# Side-chain replacements in a minibinder against a bacterial response regulator

The target was a DNA-binding response regulator from a Gammaproteobacteria bacterium.

Target sequence: MLIRILIVDHQRLVRQSLATMLRQDPDLRVVGEAADGHEAFTLALEKKPHIVLLDAQLPKLSAANTLRMLLGCSPDTRVLILAEDQDNPHVAIGLEAGAVGCILKDVDRHELTRIIKHYAQHVNPLASPFLTAAEVREPDARPAAAYLLTRREQEIVEMLARGLRSAELARALSISVETVKVHIQHIYRKMGVKNRVEMILHLQSGKPGADGEGISTPRE

Starting binder sequence: SPDELFSEMLDILLSYYRRGIEDDEEFRRSLERAIRRYNVPADIARYFLEFLMEAFQLLKEKRRRQQ

Predicted starting complex, target first:
Amino acid sequence: MLIRILIVDHQRLVRQSLATMLRQDPDLRVVGEAADGHEAFTLALEKKPHIVLLDAQLPKLSAANTLRMLLGCSPDTRVLILAEDQDNPHVAIGLEAGAVGCILKDVDRHELTRIIKHYAQHVNPLASPFLTAAEVREPDARPAAAYLLTRREQEIVEMLARGLRSAELARALSISVETVKVHIQHIYRKMGVKNRVEMILHLQSGKPGADGEGISTPRE
Amino acid sequence: SPDELFSEMLDILLSYYRRGIEDDEEFRRSLERAIRRYNVPADIARYFLEFLMEAFQLLKEKRRRQQ
Repeated sequence: MLIRILIVDHQRLVRQSLATMLRQDPDLRVVGEAADGHEAFTLALEKKPHIVLLDAQLPKLSAANTLRMLLGCSPDTRVLILAEDQDNPHVAIGLEAGAVGCILKDVDRHELTRIIKHYAQHVNPLASPFLTAAEVREPDARPAAAYLLTRREQEIVEMLARGLRSAELARALSISVETVKVHIQHIYRKMGVKNRVEMILHLQSGKPGADGEGISTPRE
Repeated sequence: SPDELFSEMLDILLSYYRRGIEDDEEFRRSLERAIRRYNVPADIARYFLEFLMEAFQLLKEKRRRQQ
């Protein structure tokens, strides 16, 4: 009935704006606000929110680790990533870590409320991680850089994008972990990326210009 | 990196929680062993250790209230 929401964002003005919008709906209650992952965890255990709005970029403890901690300790809590835009590289990481969807920070009040109520009632994500018409029609195209990879390299890239660790890849491919690591480094070099995060962002963009945009910020 | 260190320390926390282990000293030693495998600034490692020790207490309290 009453949907309990925890807002986690490093920017105080963002938290205050979201809280103001959410309080206008009688079915929603903001039960806490946190500026980092430590505060978020403590409040989540105390307040038991149904929905956590989690900033894609947090200080001290990353959003991905915050998310994994929240879900590992409160598996019934649902997390929505807050992002500045659809190309934010940390959105893909959050979705792979178990977030149920993403909300753009420029969302209007009615769309924000609609998204929250949807995920408070449904455990299955919609066809798109974003609940806009544009996200529903997201293309299924691979980036051009993936076509320059060997078939074995393409298999590895797809497994990495699904979140498989090197040991899991080694088992799936019947090769040693050391051999997998060599393949991964070679793949990163071919794609012009430095790590899994950058690789995933290249794959999810699907645009010819994404190579330049997907290498904007390496993971800290 | 700090993110990788925390990820490993979090795996330890979740393992202890799921297994129902409540020994504070054993948990702390496991976290300290993980810290030694990484080259992370001491103030950051201490912050992670203190945070996860607090998390361990909170999770043990949660389990006891459910019993």

Every structure and binding outcome described here came from computation rather than experiment.

1. The first step made the replacements F48Y and E50D in helix 3 of the binder. If tested, this variant was expected to come out ahead of the starting design. Binder F48 had only grazed target K60, and Y48, with its added hydroxyl, lay lightly against both K60 and L61. Neither glutamate nor the shorter aspartate at position 50 held a steady contact, while binder L52 newly packed against target M69. A small adjustment in how the helix sat may have helped, but neither replacement could be credited alone. Both were carried forward.

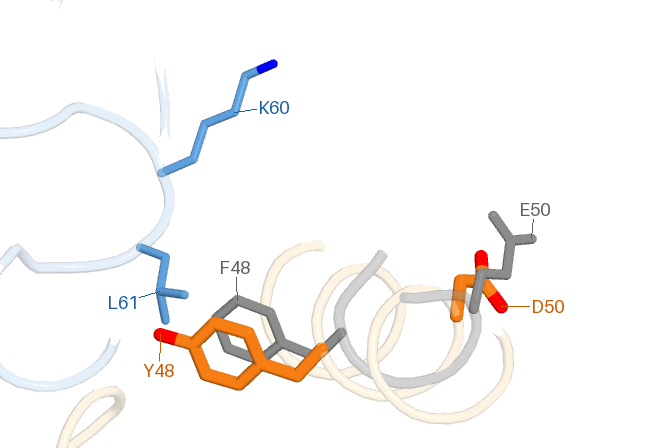
F48Y and E50D with target K60 and L61, showing old side chains in gray, new ones in orange and target residues in blue. In every panel, a dashed line is a polar contact in that particular model; only those that persist from model to model count as bonds in the text.

2. The binder bearing D3M and L14N, both in helix 1, was predicted to engage the target far less tightly than the best design so far. Binder D3 had hydrogen-bonded to target S62 and N65, with a backbone hydrogen bond to N65 as well, and binder L14 had rested on target G72. The variant could not be placed on the target with confidence, so its contacts were unknown. Methionine lacks the carboxylate that accepts such bonds, and asparagine puts a polar amide in place of a hydrophobic side chain, so either could have loosened the helix.

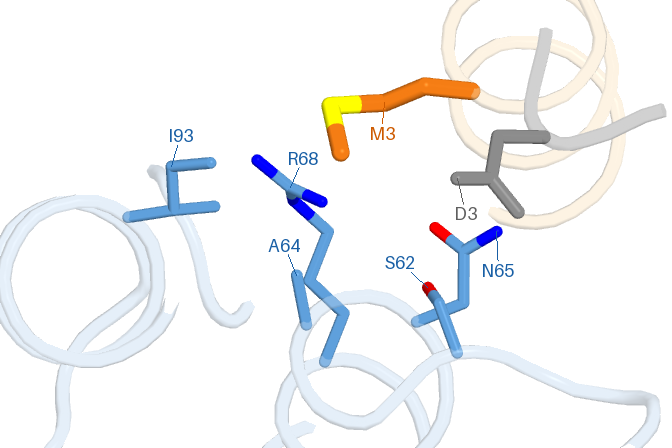
D3M with target S62, A64, N65, R68 and I93.

3. Assuming the binder acquired L10I in helix 1 and A55F in helix 3, the modelled complex was much less stable. Binder L10 had packed against target R68 and M69, whereas I10 met N65 and M69. Binder A55 had touched target F41 alone, and F55 extended to L45, M69 and C73 as well, but binder L59 lost its own contact with F41. The large ring may have crowded a patch that was already well filled, although the branching of isoleucine close to the backbone could also have disturbed the fit.

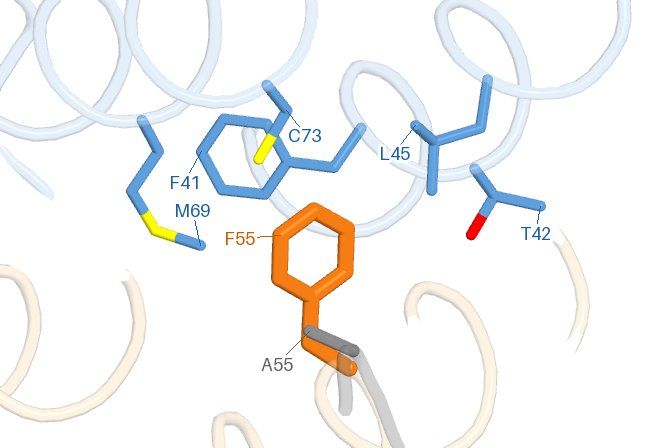
A55F with target F41, T42, L45, M69 and C73.

4. In essence, F6M in helix 1 and F51Y in helix 3 pushed predicted binding sharply downward. Binder F6 had lain against target L61, N65 and M69, and M6 no longer reached M69. Binder F51 had contacted target H38, F41, L61 and M69, of which Y51 retained only H38 and M69. Binder L10 also shifted from target R68 to N65, and binder L52 left target M69. This largely hydrophobic surface seemed to suit plain phenyl rings better than a flexible methionine or a hydroxyl that is costly to bury, though the effects could not be separated.

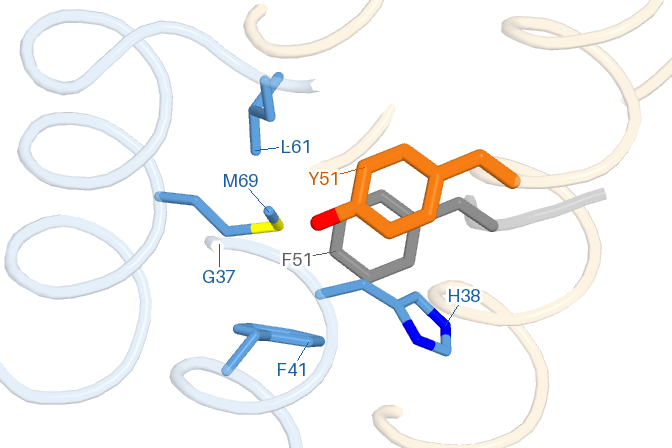
F51Y with target G37, H38, F41, L61 and M69.

5. Swapped into helix 1 of the best design so far, D3S and L13Q severely impaired computed binding. No reliable arrangement of the complex emerged. Binder L13 had merely brushed target M69, which made the hydrogen bonds from binder D3 to target S62 and N65 the likelier loss. Serine can form such bonds, but it is shorter than aspartate and uncharged. Glutamine at position 13 might also have weakened the binder's internal packing.

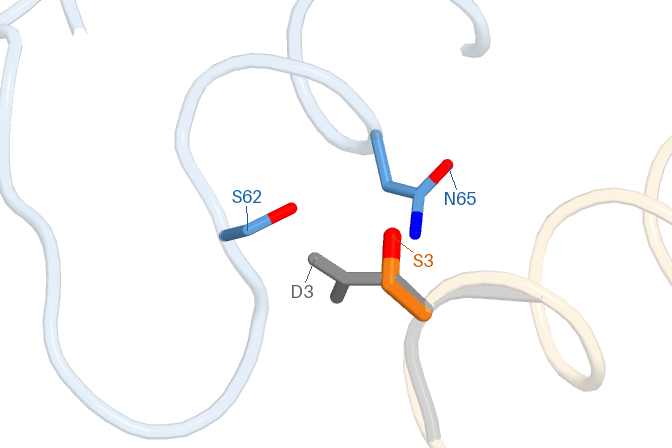
D3S with target S62 and N65, the variant being superimposed on the earlier design's pose.

6. Under D3L in helix 1 and F51T in helix 3, predicted binding was far worse. The binder's position was too uncertain for new contacts to be assigned. Leucine could not reproduce the side-chain hydrogen bonds of binder D3 to target S62 and N65, and threonine was probably too small to cover target H38, F41, L61 and M69 as binder F51 had done. Both helices may therefore have lost their hold together.

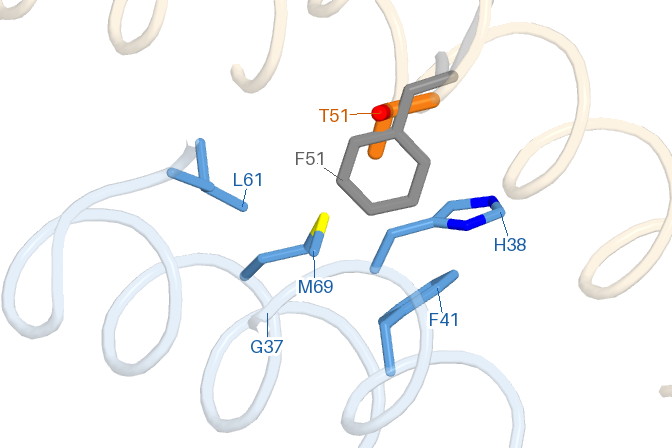
F51T with target G37, H38, F41, L61 and M69.

7. If D3L and F6W were tested together in helix 1, the variant was expected to fall far behind the best design so far. Binder L3 only skimmed target N65 and R68, without the hydrogen bonds of aspartate. Binder W6 kept the contacts of F6 with target L61, N65 and M69, added R68, and hydrogen-bonded to the backbone of N65. Binder Y48 gained packing on target L61 and a hydrogen bond to N65, and binder F51 reached target G37, while binder K62 lost its bond to the backbone of target C73. The gains apparently did not make up for removing D3, or the bulky indole carried a cost of its own.

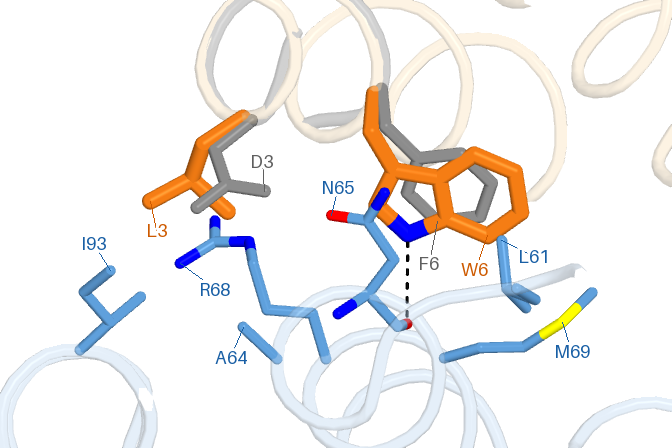
F6W and D3L with target L61, A64, N65, R68, M69 and I93, the old binder being superimposed on the new pose.

8. The binder bearing Y47H and F51T in helix 3 was computed to hold the target much less tightly than the best design so far. Binder Y47 had leaned on target K60, and binder F51 had covered the patch around target F41 and M69, but the variant yielded no trustworthy pose for comparison. As in step 6, removing the phenyl ring at position 51 was a plausible cause, although F51T was never examined alone.

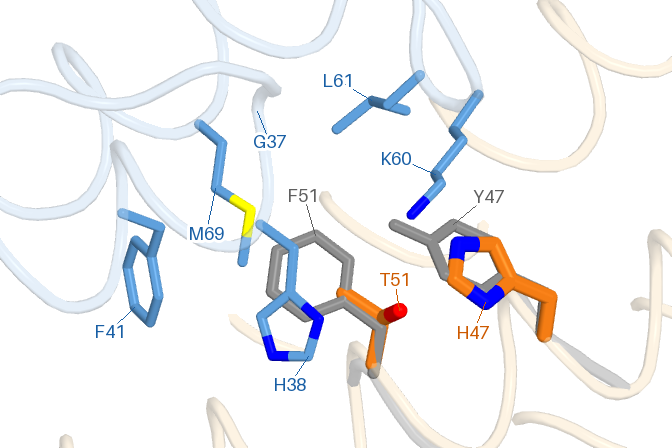
F51T and Y47H with target G37, H38, F41, K60, L61 and M69, the variant being overlaid on the earlier design's pose.

9. Once the binder acquired E54R and A55V in helix 3, the complex was predicted to be far less stable. Binder E54 had hydrogen-bonded to target H38, whereas R54 found no lasting partner. Binder V55 still touched target F41, but binder F51 lost that residue, and binder F6 and L52 both lost target M69. Arginine, a positively charged hydrogen-bond donor, probably could not stand in for an acceptor. Valine may also have held neighbouring side chains away from the target, in keeping with the crowding suspected in step 3.

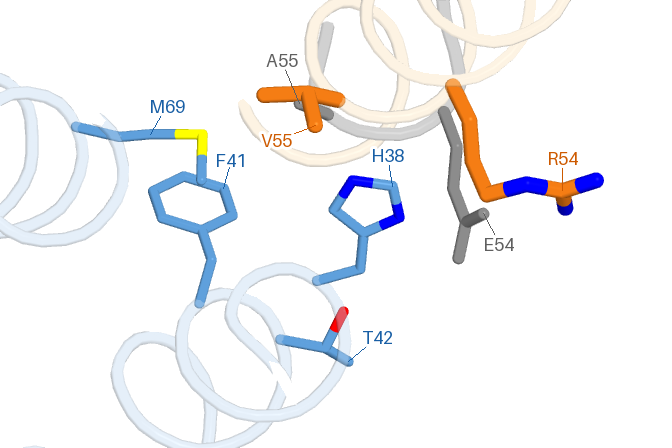
A55V and E54R with target H38, F41, T42 and M69.

10. Taken together, A45T and F56H in helix 3 pushed predicted binding upward. Both made the binder more polar, but neither position had a steady target contact before or after. Binder L52 ceased to pack against target M69, which suggested that this contact, gained in step 1, was dispensable. The contacts did not explain the improvement. Both replacements were carried forward, joining F48Y and E50D in the best design so far.

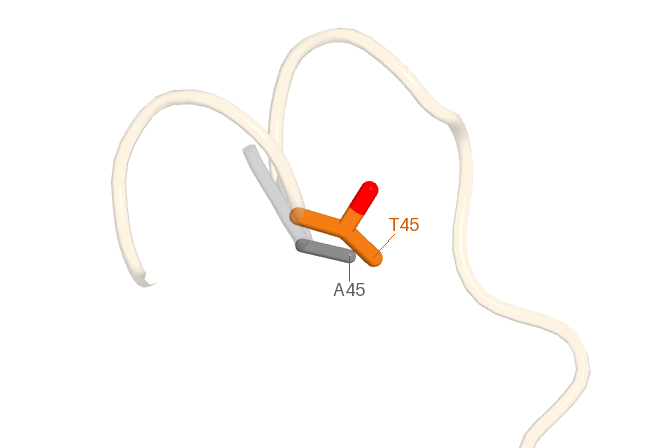
A45T, with no target residue near enough to be drawn.

11. Introduced into the best design so far, P2A in helix 1 and K62E in helix 3 left computed binding about the same. Position 2 made no persistent contact as either residue. Binder K62 had packed against target L45 and hydrogen-bonded to the backbone of target C73, whereas E62 formed a salt bridge with target K48. Reversing the charge appeared to exchange the old interactions for one of similar value. Neither replacement was kept.

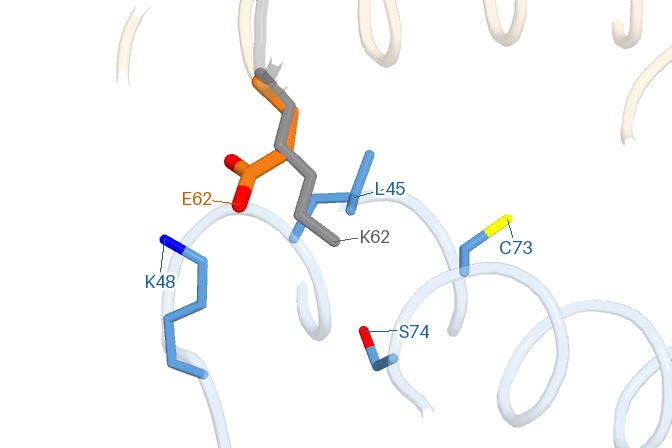
K62E with target L45, K48, C73 and S74.

12. Under Y48D and L59W in helix 3, modelled binding was much worse. Binder Y48 had lightly touched target K60, whereas D48 hydrogen-bonded to target H38. Binder Y47 likewise moved from K60 to H38, and binder E54 lost its bond to that histidine. Binder W59 kept the contacts of L59 with target F41 and C73 but exchanged L45 for G72, and binder K62 also left target L45. The new aspartate may have competed with E54, or the large indole may have displaced the helix.

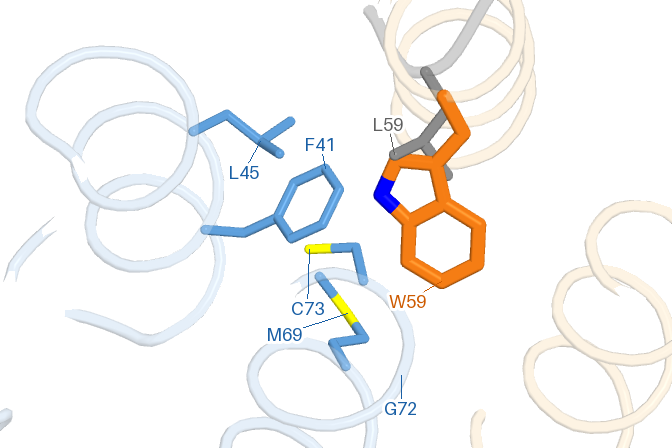
L59W with target F41, L45, M69, G72 and C73.

13. Were Y47N and A55K in helix 3 put to the test, the design was expected to finish far behind the best design so far. Binder N47 lost the packing that tyrosine had made against target K60. Binder K55 stayed on target F41 and added a hydrogen bond to T42, yet binder F51 parted from target F41 and binder E54 lost its bond to target H38. As in steps 3 and 9, a larger residue at position 55 coincided with a neighbour losing F41, which pointed to limited room there.

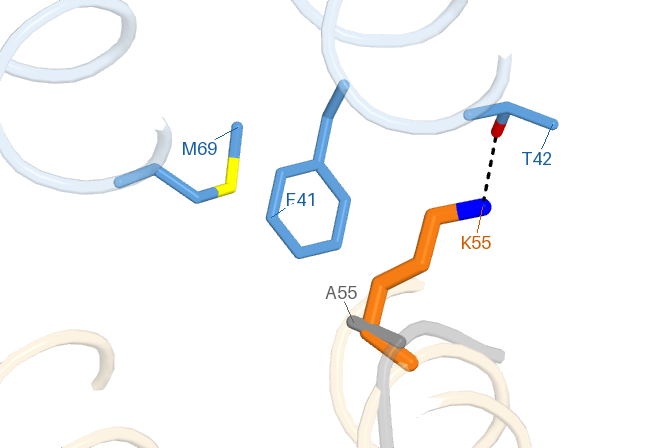
A55K with target F41, T42 and M69.

14. The binder bearing F6V in helix 1 and E54Q in helix 3 was predicted to engage the target far more weakly than the best design so far. Unlike F6, binder V6 scarcely reached target L61 and N65 and missed M69, while binder Q54 did not keep the bond to target H38. Binder D3 lost its hydrogen bond to target S62 and its backbone bond to N65, and binder L10 slid from target R68 to N65. New contacts from binder Y48 to the backbone of target K60 and from binder L58 to target F41 did not compensate. The ring at position 6 may have helped to position D3, and the charge at position 54 may have mattered, since glutamine is similar to glutamate in size.

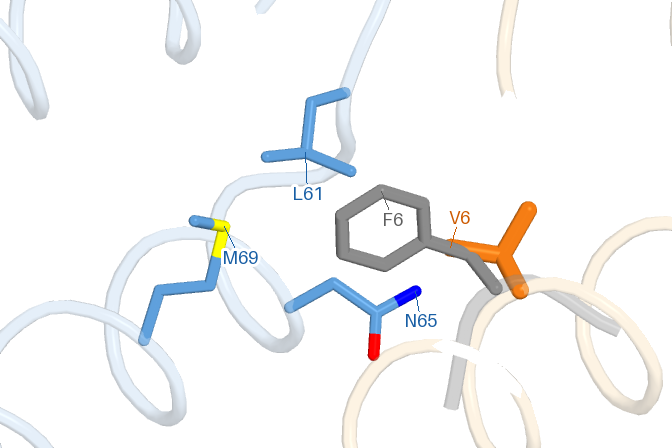
F6V with target L61, N65 and M69.

15. Assuming the binder took on D11P in helix 1 and Y47H in helix 3, the computed complex was less stable. Binder D11 had formed a salt bridge with target R68, whereas P11 made no steady contact. Binder H47 only grazed target K60, on which tyrosine had packed, although binder S7 gained a hydrogen bond to target N65. Proline removed a charge and may have strained the helix, and the smaller histidine ring probably offered less surface to the lysine's aliphatic chain. Neither replacement was kept.

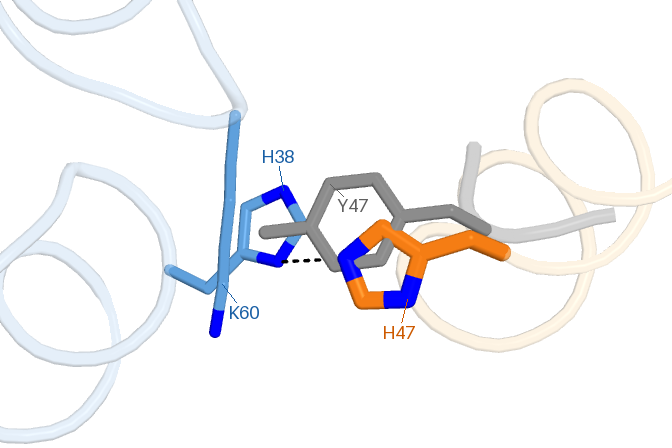
Y47H with target H38 and K60.

The best design overall was that of step 10, which carried A45T, F48Y, E50D and F56H. It was predicted to bind better than the starting design, and its interface was modelled with confidence.

Final binder sequence: SPDELFSEMLDILLSYYRRGIEDDEEFRRSLERAIRRYNVPADITRYYLDFLMEAHQLLKEKRRRQQ

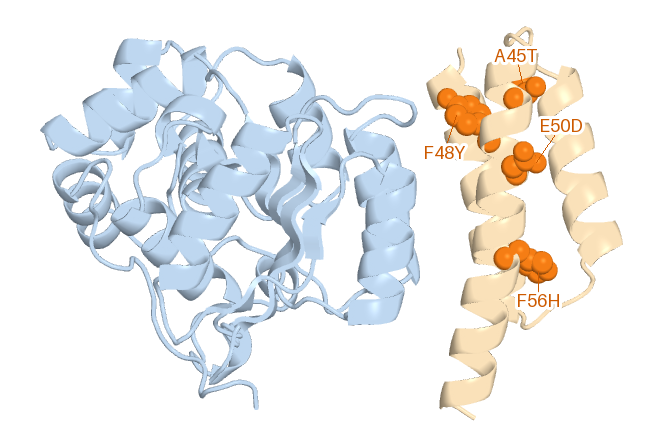
The whole final complex, with the target in pale blue, the binder in pale orange and the side chains changed by A45T, F48Y, E50D and F56H as orange spheres.

Because replacements always came in pairs, the preferences at individual positions remained inferences. In binder helix 1, the predictions favoured aspartate at position 3 for hydrogen bonding to target S62 and N65, and phenylalanine at position 6 against target L61, N65 and M69. Binder L10 and L14 extended the packing over target R68, M69 and G72, while binder S7 and D11 gave target R68 polar and acidic partners.

In binder helix 3, they favoured tyrosine at position 47 against target K60, phenylalanine at 51 against target H38, F41 and M69, glutamate at 54 for target H38, and a small alanine at 55 beside target F41. Binder L58 and L59 together covered target F41, L45 and C73, and position 62 appeared to accept either lysine or glutamate.

The predictions argued against removing the binder's carboxylates at positions 3 and 54, altering its phenyl rings at 6 and 51, shrinking residue 47, enlarging residues 55 or 59, or placing proline in the middle of helix 1. What they favoured was an intact hydrophobic centre flanked by hydrogen bonds, with changes confined to positions that touched the target lightly or not at all.